User: The target is a DNA-binding MarR family transcriptional regulator from the Terrabacteria group.

Target sequence: MAYENTIENRREIIEMIKDLSNYFTNIRDELCEPYGLSSIQAVIILDVYHHPEARRVTDICKRLHKSTNTISPLINRLVEKGYLKKKVSKEDARSTHVFLTDKTKEMASNILVDVSDYTWPFFDSVNDEEFNKVYEALKLLLEVTSEWNI

Starting minibinder: SDEEEEFEERLEQAEKLKKKIIKVAKKSGDKELFKKLMDKHFELADKIYDKYFGDDDDDDDDIEETLEELLEMIEQAEGSYYINQ

Predicted complex (target, then binder):
């Protein structure tokens, strides 16, 4: 089965990515509701959890492919709720770094486990060949898009 | 400055240890092991940042102690997996 690189097939790939993203976002929203978090707020927390060595607001924006105008209000809301703290760099007052509070570190770890437990049955239904096809396709797409997104 | 160079060097070291944590956790499939290792890695990164950002926090000895603890935890996890094979 070979699909040509046409405008129509490119659009279909983008729509499939959008559909899958919506599906997993809805799952994350359900799992995060007991914590009082939206899916995007949980993504911010998990991003800092996974990248504690690179926790500038600008680092977070770059990794999430979002503008500062989008991310900063979400971070500020999380600070108001006591999930995050912000600190300004001693050397560069414009450089803002994000810190998880102690309760939030434990919460991030638990959310990560919950999401994994919920999604693992999806992968139980595929064989090794099917899993490898999905893995290689996604890896290729991420590699190609990273070359164009700085 | 020598302090900025040391800061960046310590962040690079922390990143290298994170890669080892992911490798060990991937081999074992142990979610609790992954959580423990990542919590300690996060603690290490926090202490590095606290020293640079200059509150009442952490000195070089505290960072080195946390680093040694993380290294020991990773080595024990690698050795336990290998021995139990």
């Amino acid at each position: 089965m070979a699909y040509e690189n046409t405008i129509e097939n490119r659009r279909e790939i983008i729509e499939m990515i959008k559909d899958l993203s919506n599906y997993f976002t809805n799952i994350r929203d359900e799992l995060c509701e007991p914590y009082g978090l939206s899916s995007i707020q949980a993504v911010i927390i998990l991003d800092v959890y996974h990248h504690p060595e690179a926790r500038r607001v600008t680092d977070i924006c770059k990794r999430l492919h979002k503008s500062t105008n989008t991310i900063s209000p979400l971070i500020n809301r999380l600070v108001e709720k006591g999930y995050l703290k912000k600190k300004v760099s001693k050397e560069d007052a414009r450089s803002t770094h994000v810190f998880l509070t102690d309760k939030t570190k434990e919460m991030a770890s638990n959310i990560l486990v919950d999401v994994s437990d919920y999604t693992w049955p999806f992968f139980d239904s595929v064989n090794d060949e099917e899993f490898n096809k999905v893995y290689e396709a996604l890896k290729l797409l991420l590699e190609v898009t990273s070359e164009w997104n700085i | 400055s020598d302090e900025e160079e040391e800061f960046e060097e310590r962040l690079e070291q922390a990143e290298k240890l994170k890669k080892k944590i992911i490798k060990v956790a991937k081999k074992s499939g142990d979610k609790e092991l992954f959580k423990k290792l990542m919590d300690k890695h996060f603690e290490l990164a926090d202490k590095i940042y606290d020293k640079y950002f200059g509150d009442d926090d952490d000195d070089d000895d505290d960072i080195e102690e946390t680093l040694e603890e993380l290294l020991e935890m990773i080595e024990q996890a690698e050795g336990s997996y290998y021995i139990n094979q």

Expert: All structures and effects here come from computer predictions, with nothing measured in a lab.

User: In the first round, would the binder mutations L11M+M38Q disrupt binding to the target?

Expert: Yes, binding is predicted to suffer. Binder L11 originally rests against target E53, and binder M38 against target Y49. The variant cannot be placed reliably, so its contacts are unknown and neither mutation can be singled out. The starting design stays.

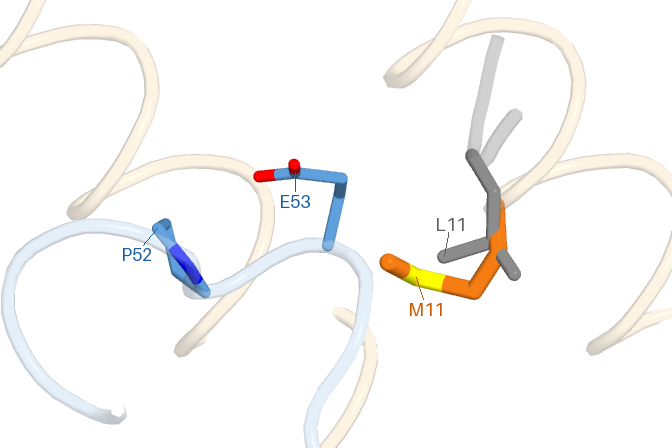
Binder L11M beside target P52 and E53, with the old side chain gray, the new one orange and target residues blue. Throughout, dashed lines are the polar contacts of just the one model drawn; some don't hold up in repeat predictions, and the text doesn't count them.

User: Is K18N+F42V+D56E likely to be harmful to binding?

Expert: No, it is predicted to be neutral, and it is not carried forward. Binder N18 keeps the hydrogen bond to the target's H50 backbone, loses the one to H51, and replaces the E53 salt bridge with a hydrogen bond. The smaller binder V42 still meets target Y49, P52 and K105, but not L100. Binder M38 gains target H50, perhaps compensating, while position 56 has no lasting contact either way.

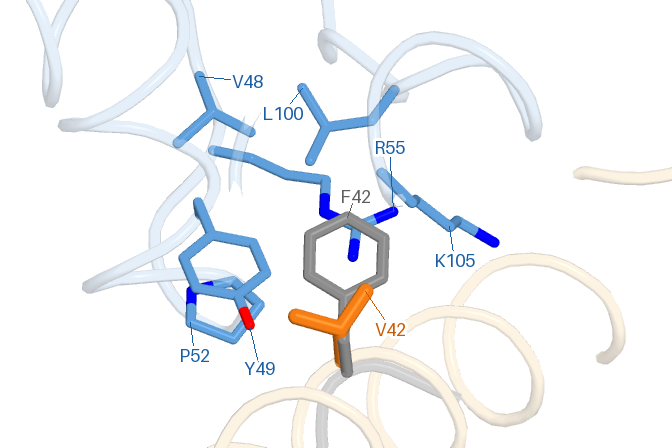
Binder F42V among target Y49, P52, L100 and K105.

User: Is F34W favourable or unfavourable for binding?

Expert: Favourable in the prediction, making this the best design so far. The contacts do not readily explain why: binder F34 touches target L112, whereas the larger tryptophan finds no consistent partner. Far from the mutation, binder S1 gains hydrogen bonds to target E91.

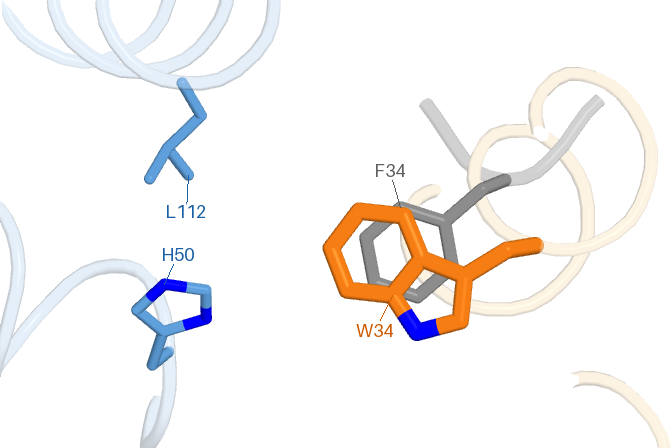
Binder F34W near target H50 and L112.

User: With W34 in place, does F42V alone weaken or strengthen the binder's grip?

Expert: It weakens the predicted grip and is set aside. Both side chains touch target Y49, P52 and K105, though valine may fill the space less fully in this design. Elsewhere, binder S1 and F7 lose target E91 and H97 respectively, and binder E15 sits near the similarly negative target E53.

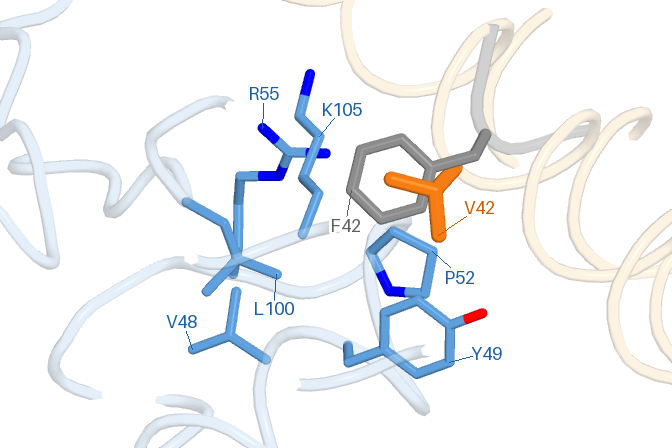
Binder F42V beside target Y49, P52 and K105.

User: Would E4D+A14S+D46K help or hurt the interaction?

Expert: It is predicted to hurt badly, leaving no dependable bound arrangement. Beforehand, binder E4 lies near target E91, binder A14 grazes target E53, and binder D46 forms salt bridges with target R55 and K105. A lysine facing those two positive residues is the likeliest problem, though it is not tested alone.

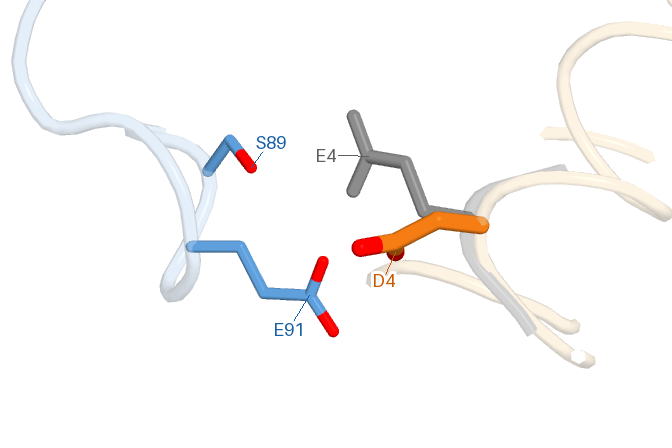
Binder E4D near target S89 and E91, with the variant overlaid on the earlier design's pose.

User: Is binding gained or reduced with K31G+D46S?

Expert: Predicted binding is greatly reduced, and the binder's position becomes uncertain. Glycine removes the binder K31 side chain that lies against target W120, and it tends to loosen helices. Uncharged serine cannot reproduce binder D46's salt bridges to target R55 and K105. Either loss could matter.

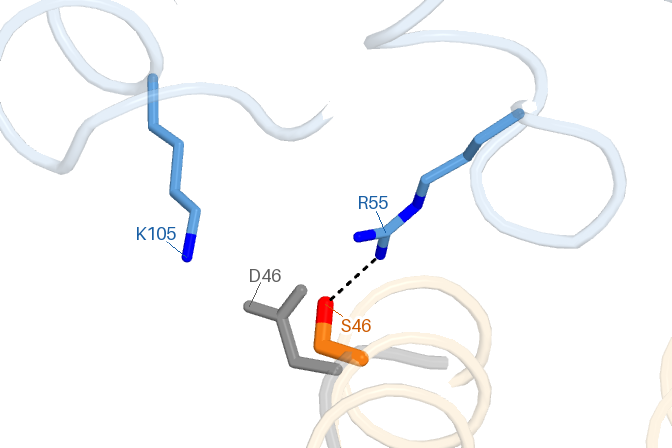
Binder D46S beside target R55 and K105.

User: Would K35E+F42L+Y52L disrupt binding?

Expert: Yes, modelled binding declines. Binder L42 keeps target P52 and K105 but loses target Y49. Binder L52, lacking tyrosine's hydroxyl, trades a hydrogen bond with target S89 for contact with H97. Binder position 35 has no regular partner before or after, so the other two mutations offer the more visible explanation.

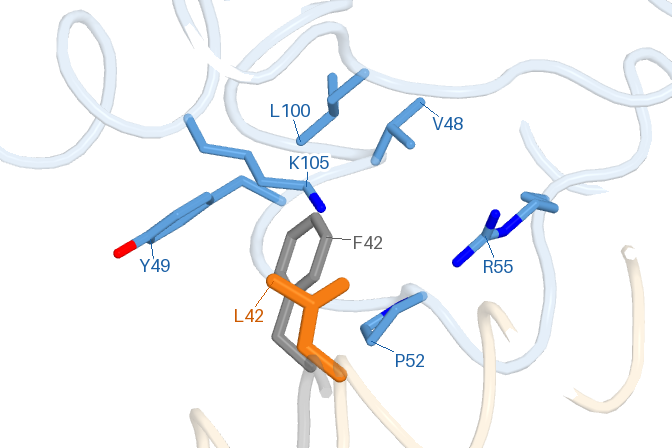
Binder F42L among target Y49, P52 and K105.

User: Is E15V+D46E+Y49P likely to be harmful?

Expert: Yes, it is predicted to be very harmful, with no trustworthy complex. Binder Y49 lies against target R55, H97 and F99, hydrogen bonding to H97 and the R55 backbone. Proline removes that aromatic side chain and probably distorts the second helix. D46E keeps its charge but lengthens a salt-bridging side chain, while binder E15 only brushes target E53 to begin with.

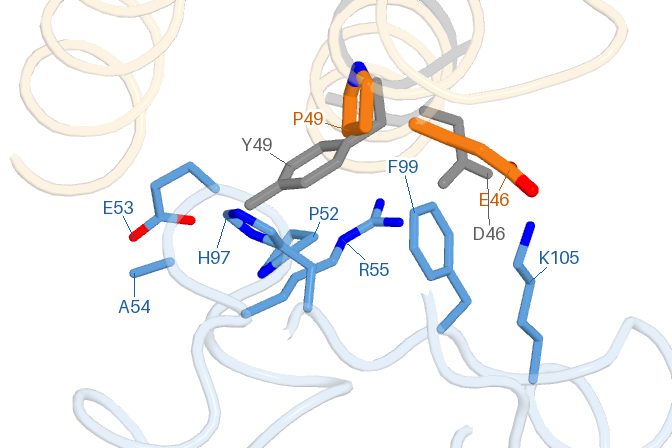
Binder Y49P+D46E near target R55, H97, F99 and K105, overlaid on the earlier design's pose.

User: Is K26R+A45G+Y49G favourable or unfavourable?

Expert: Strongly unfavourable, the prediction suggests, and the new contacts cannot be read reliably. Binder K26 originally contacts target Y135, and binder A45 sits against target P52 and E53. The glycines strip away both that alanine's methyl and binder Y49's ring, and may also destabilise their helix.

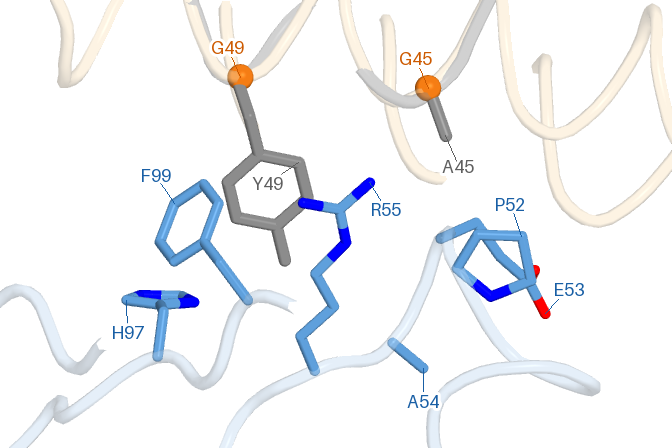
Binder Y49G+A45G near target P52, E53, R55, H97 and F99, overlaid on the earlier design's pose.

User: Does L11S+K18Q weaken or strengthen the grip?

Expert: It sharply weakens the expected grip, and no clear placement emerges. Both original binder residues engage target E53, L11 through packing and K18 through a salt bridge, and K18 also bonds to the target's H50 backbone. Removing nonpolar bulk and positive charge together may leave this stretch poorly held.

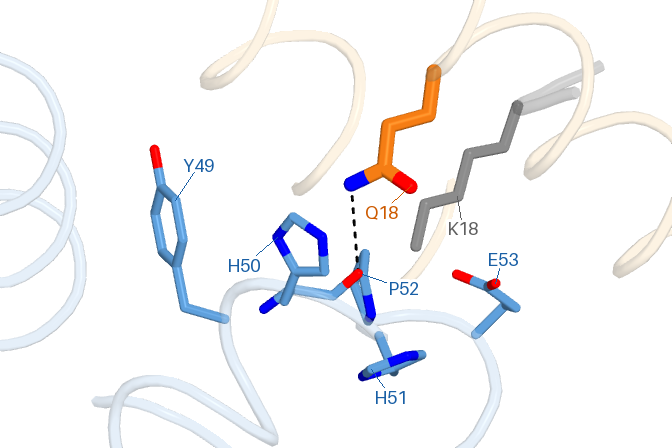
Binder K18Q beside target H50, H51 and E53.

User: Would K18N by itself help or hurt?

Expert: It hurts predicted binding, so the F34W variant remains the best design so far. Asparagine preserves the bond to the target's H50 backbone, but offers target E53 a hydrogen bond in place of a salt bridge, which may be a poor trade in this setting. Binder Y49 also loses its bond to the target's R55 backbone.

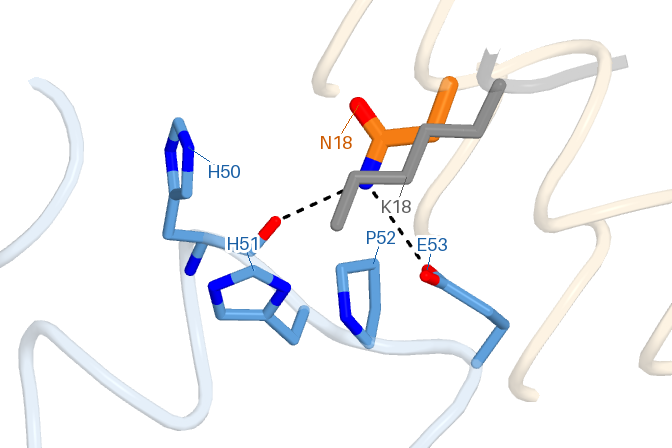
Binder K18N beside target H50, H51, P52 and E53.

User: Is binding gained or reduced with E32M+F42V+F53D?

Expert: Gained, by prediction, and all three join W34 in the best design so far. Binder M32 reaches the nonpolar target V113, where glutamate has no stable contact. Binder D53 gives up phenylalanine's contacts with target S89 and F99, but keeps K87 and H97 and adds a hydrogen bond to H97. Its charge plausibly suits that lysine. Binder V42 retains the same partners, and since it is unfavourable alone, the gain probably depends on one or both companions.

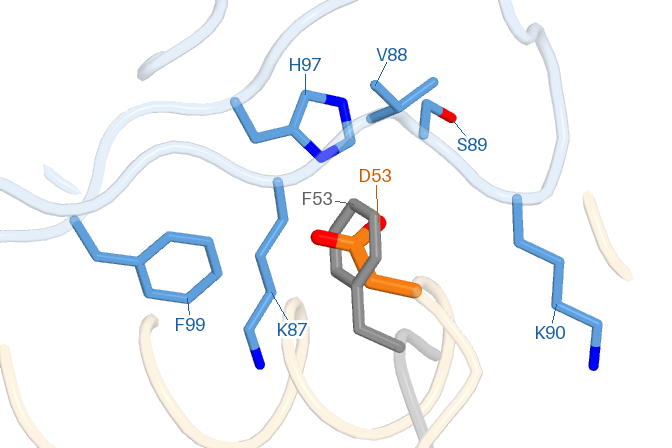
Binder F53D among target K87, S89, H97 and F99.

User: Would Y52N+D53Y disrupt binding?

Expert: Yes, computed binding falls. Binder position 52 only skims the target either way. Binder Y53 spreads over target K87, V88, S89, K90 and F99 and still bonds to H97, but binder D55 loses its salt bridge to target K87. Negative charge may be worth more here than broader contact.

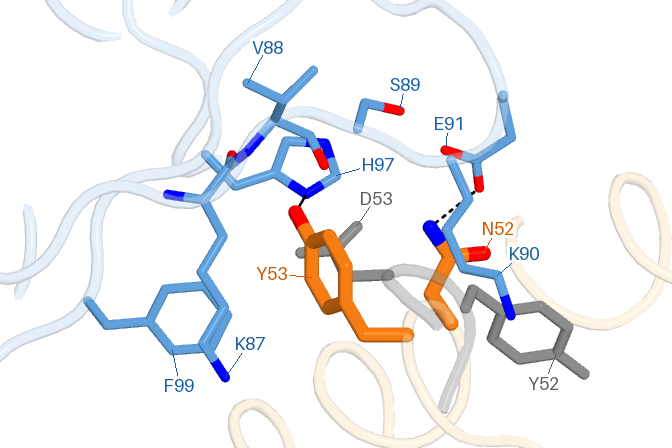
Binder D53Y+Y52N along target K87, S89, K90, E91 and H97.

User: Is M38Y likely to be harmful?

Expert: Yes, the predicted harm is large. Tyrosine touches target Y49 just as methionine does, but binder M32 loses target V113, and binder K35 loses a hydrogen bond to target S109. The rigid ring may shift this part of the helix where flexible methionine can adapt.

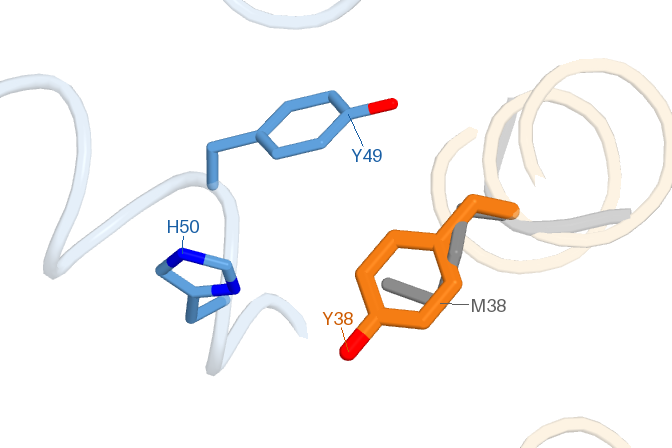
Binder M38Y beside target Y49 and H50.

User: Is M38F+H41L+D53L favourable or unfavourable?

Expert: Unfavourable, as modelled, even though binder F38 adds target H50 and P52 to its contacts. Binder L41 and L53 still touch target P52 and H97 respectively, but cannot form the earlier hydrogen bonds to target E53 and H97. Binder M32 again loses target V113, hinting that a ring at position 38 disturbs that contact.

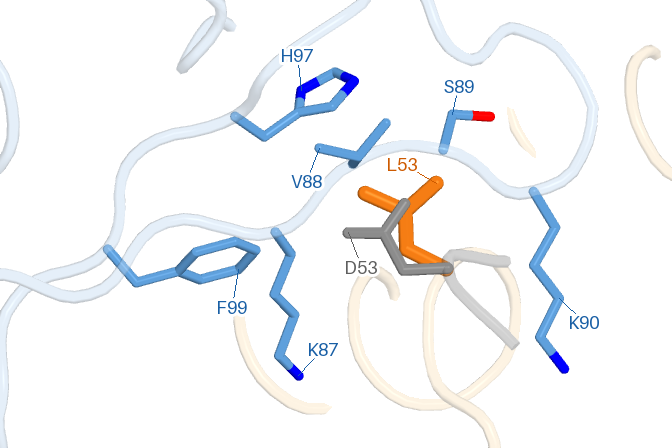
Binder D53L among target K87, S89 and H97.

User: Does W34E+D53L+D56E weaken or strengthen the grip?

Expert: It weakens the modelled grip greatly. In the best design so far, binder W34 rests on target L112, and glutamate, a poor match for a nonpolar partner, loses that contact. Binder L53 gains target S89 but loses K87 and the H97 hydrogen bond, while binder position 56 stays unengaged. The blame may be shared.

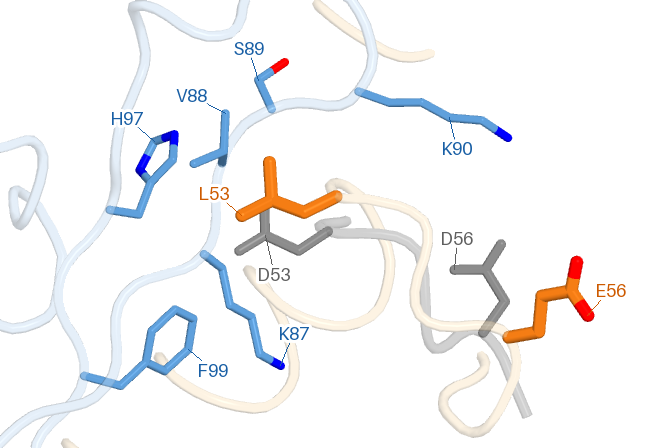
Binder D53L+D56E with target K87, S89, K90 and H97.

User: Would H41K+Y52K+D53K help or hurt?

Expert: It is expected to hurt severely, and the binder has no well-defined position. The mutations replace binder H41 and D53, which hydrogen bond to target E53 and H97 respectively, along with the lightly engaged Y52. Two of the new lysines would lie near target K87 and K90, so repulsion is a plausible cause.

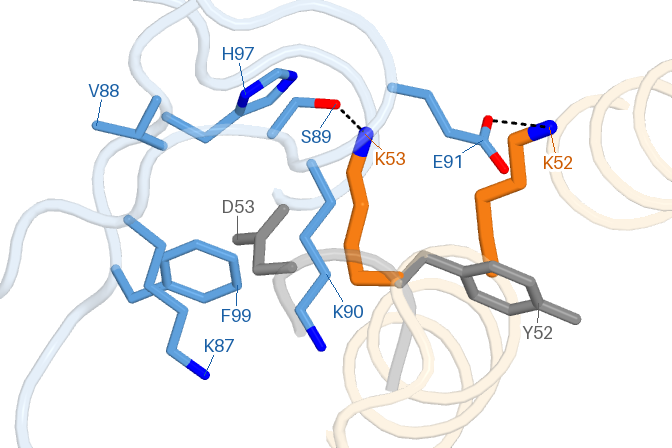
Binder D53K+Y52K near target K87, K90, E91 and H97.

User: Is binding gained or reduced with K18N+H41L?

Expert: Predicted binding is gained, and both mutations enter the best design so far. Binder N18 gives up lysine's salt bridge but hydrogen bonds to target E53 and the H50 backbone. Binder L41 loses its bond to target E53 and stays against P52. Meanwhile binder W34 gains target H50 and binder M38 gains target P52, suggesting a closer fit. Each mutation also appears in a losing variant, so the benefit seems to depend on their pairing or surroundings.

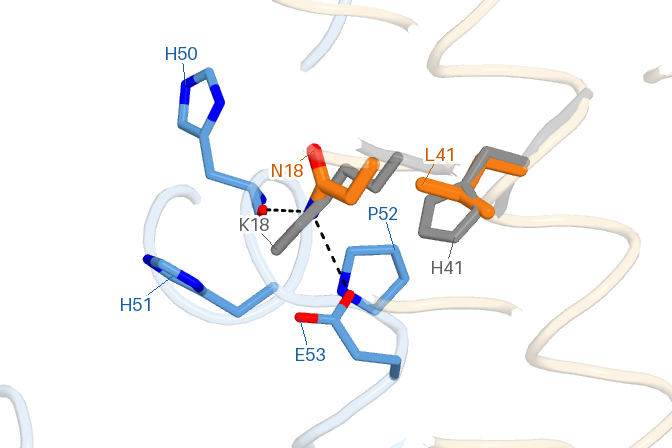
Binder K18N+H41L around target H50, H51, P52 and E53.

User: Would Y52Q disrupt binding?

Expert: No, predicted binding looks undisturbed, though without a gain the mutation is not kept. Binder Y52 now leans on target E91 and H97, whereas glutamine only grazes target K90 and E91. Those ring contacts appear dispensable.

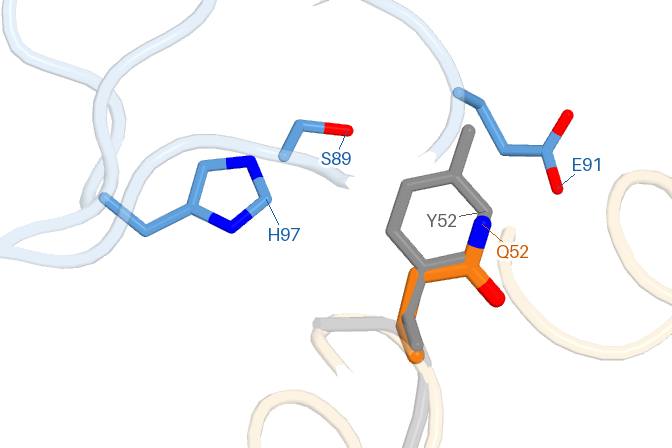
Binder Y52Q near target S89, E91 and H97.

User: Which design is best overall, and what does this target want from a binder?

Expert: The best carries K18N+E32M+F34W+H41L+F42V+F53D. It is predicted to bind far better than the start, with a confidently modelled interface.

Its sequence: SDEEEEFEERLEQAEKLNKKIIKVAKKSGDKMLWKKLMDKLVELADKIYDKYDGDDDDDDDDIEETLEELLEMIEQAEGSYYINQ

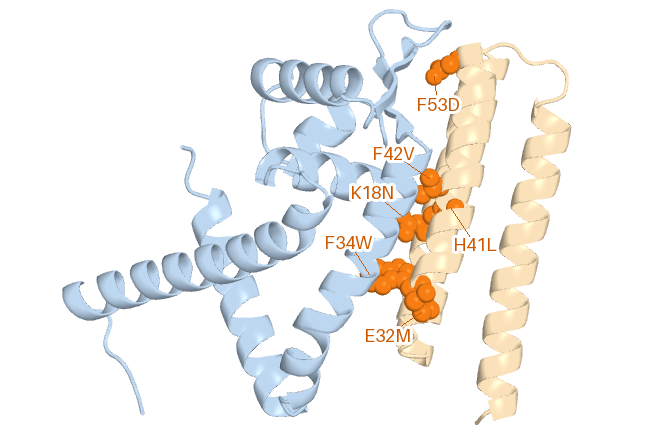
The whole final complex, with the target pale blue, the binder pale orange and side chains that differ from the start as orange spheres.

The predictions favor a binder whose second helix covers target Y49, H50 and P52 with nonpolar side chains: flexible M38, with L41, V42 and A45. Binder W34, the only mutation to help alone, extends that surface to target L112 and W120, and binder M32 reaches target V113. Binder L11 and N18 hold target E53 through packing and hydrogen bonding. N18 and V42 are each unfavourable when introduced alone, so they are best kept with their accompanying mutations.

Further along, the predictions favor aromatic binder Y49 against target R55, H97 and F99, flanked by acidic residues: binder D46 for target R55 and K105, and binder D53 for target K87 and H97. Binder position 52 tolerates glutamine. They disfavor tyrosine at binder position 38 and, judging from combined mutations, glutamate at 34, glycine or proline in the second helix, and replacing the aspartates at 46 and 53, particularly with lysine.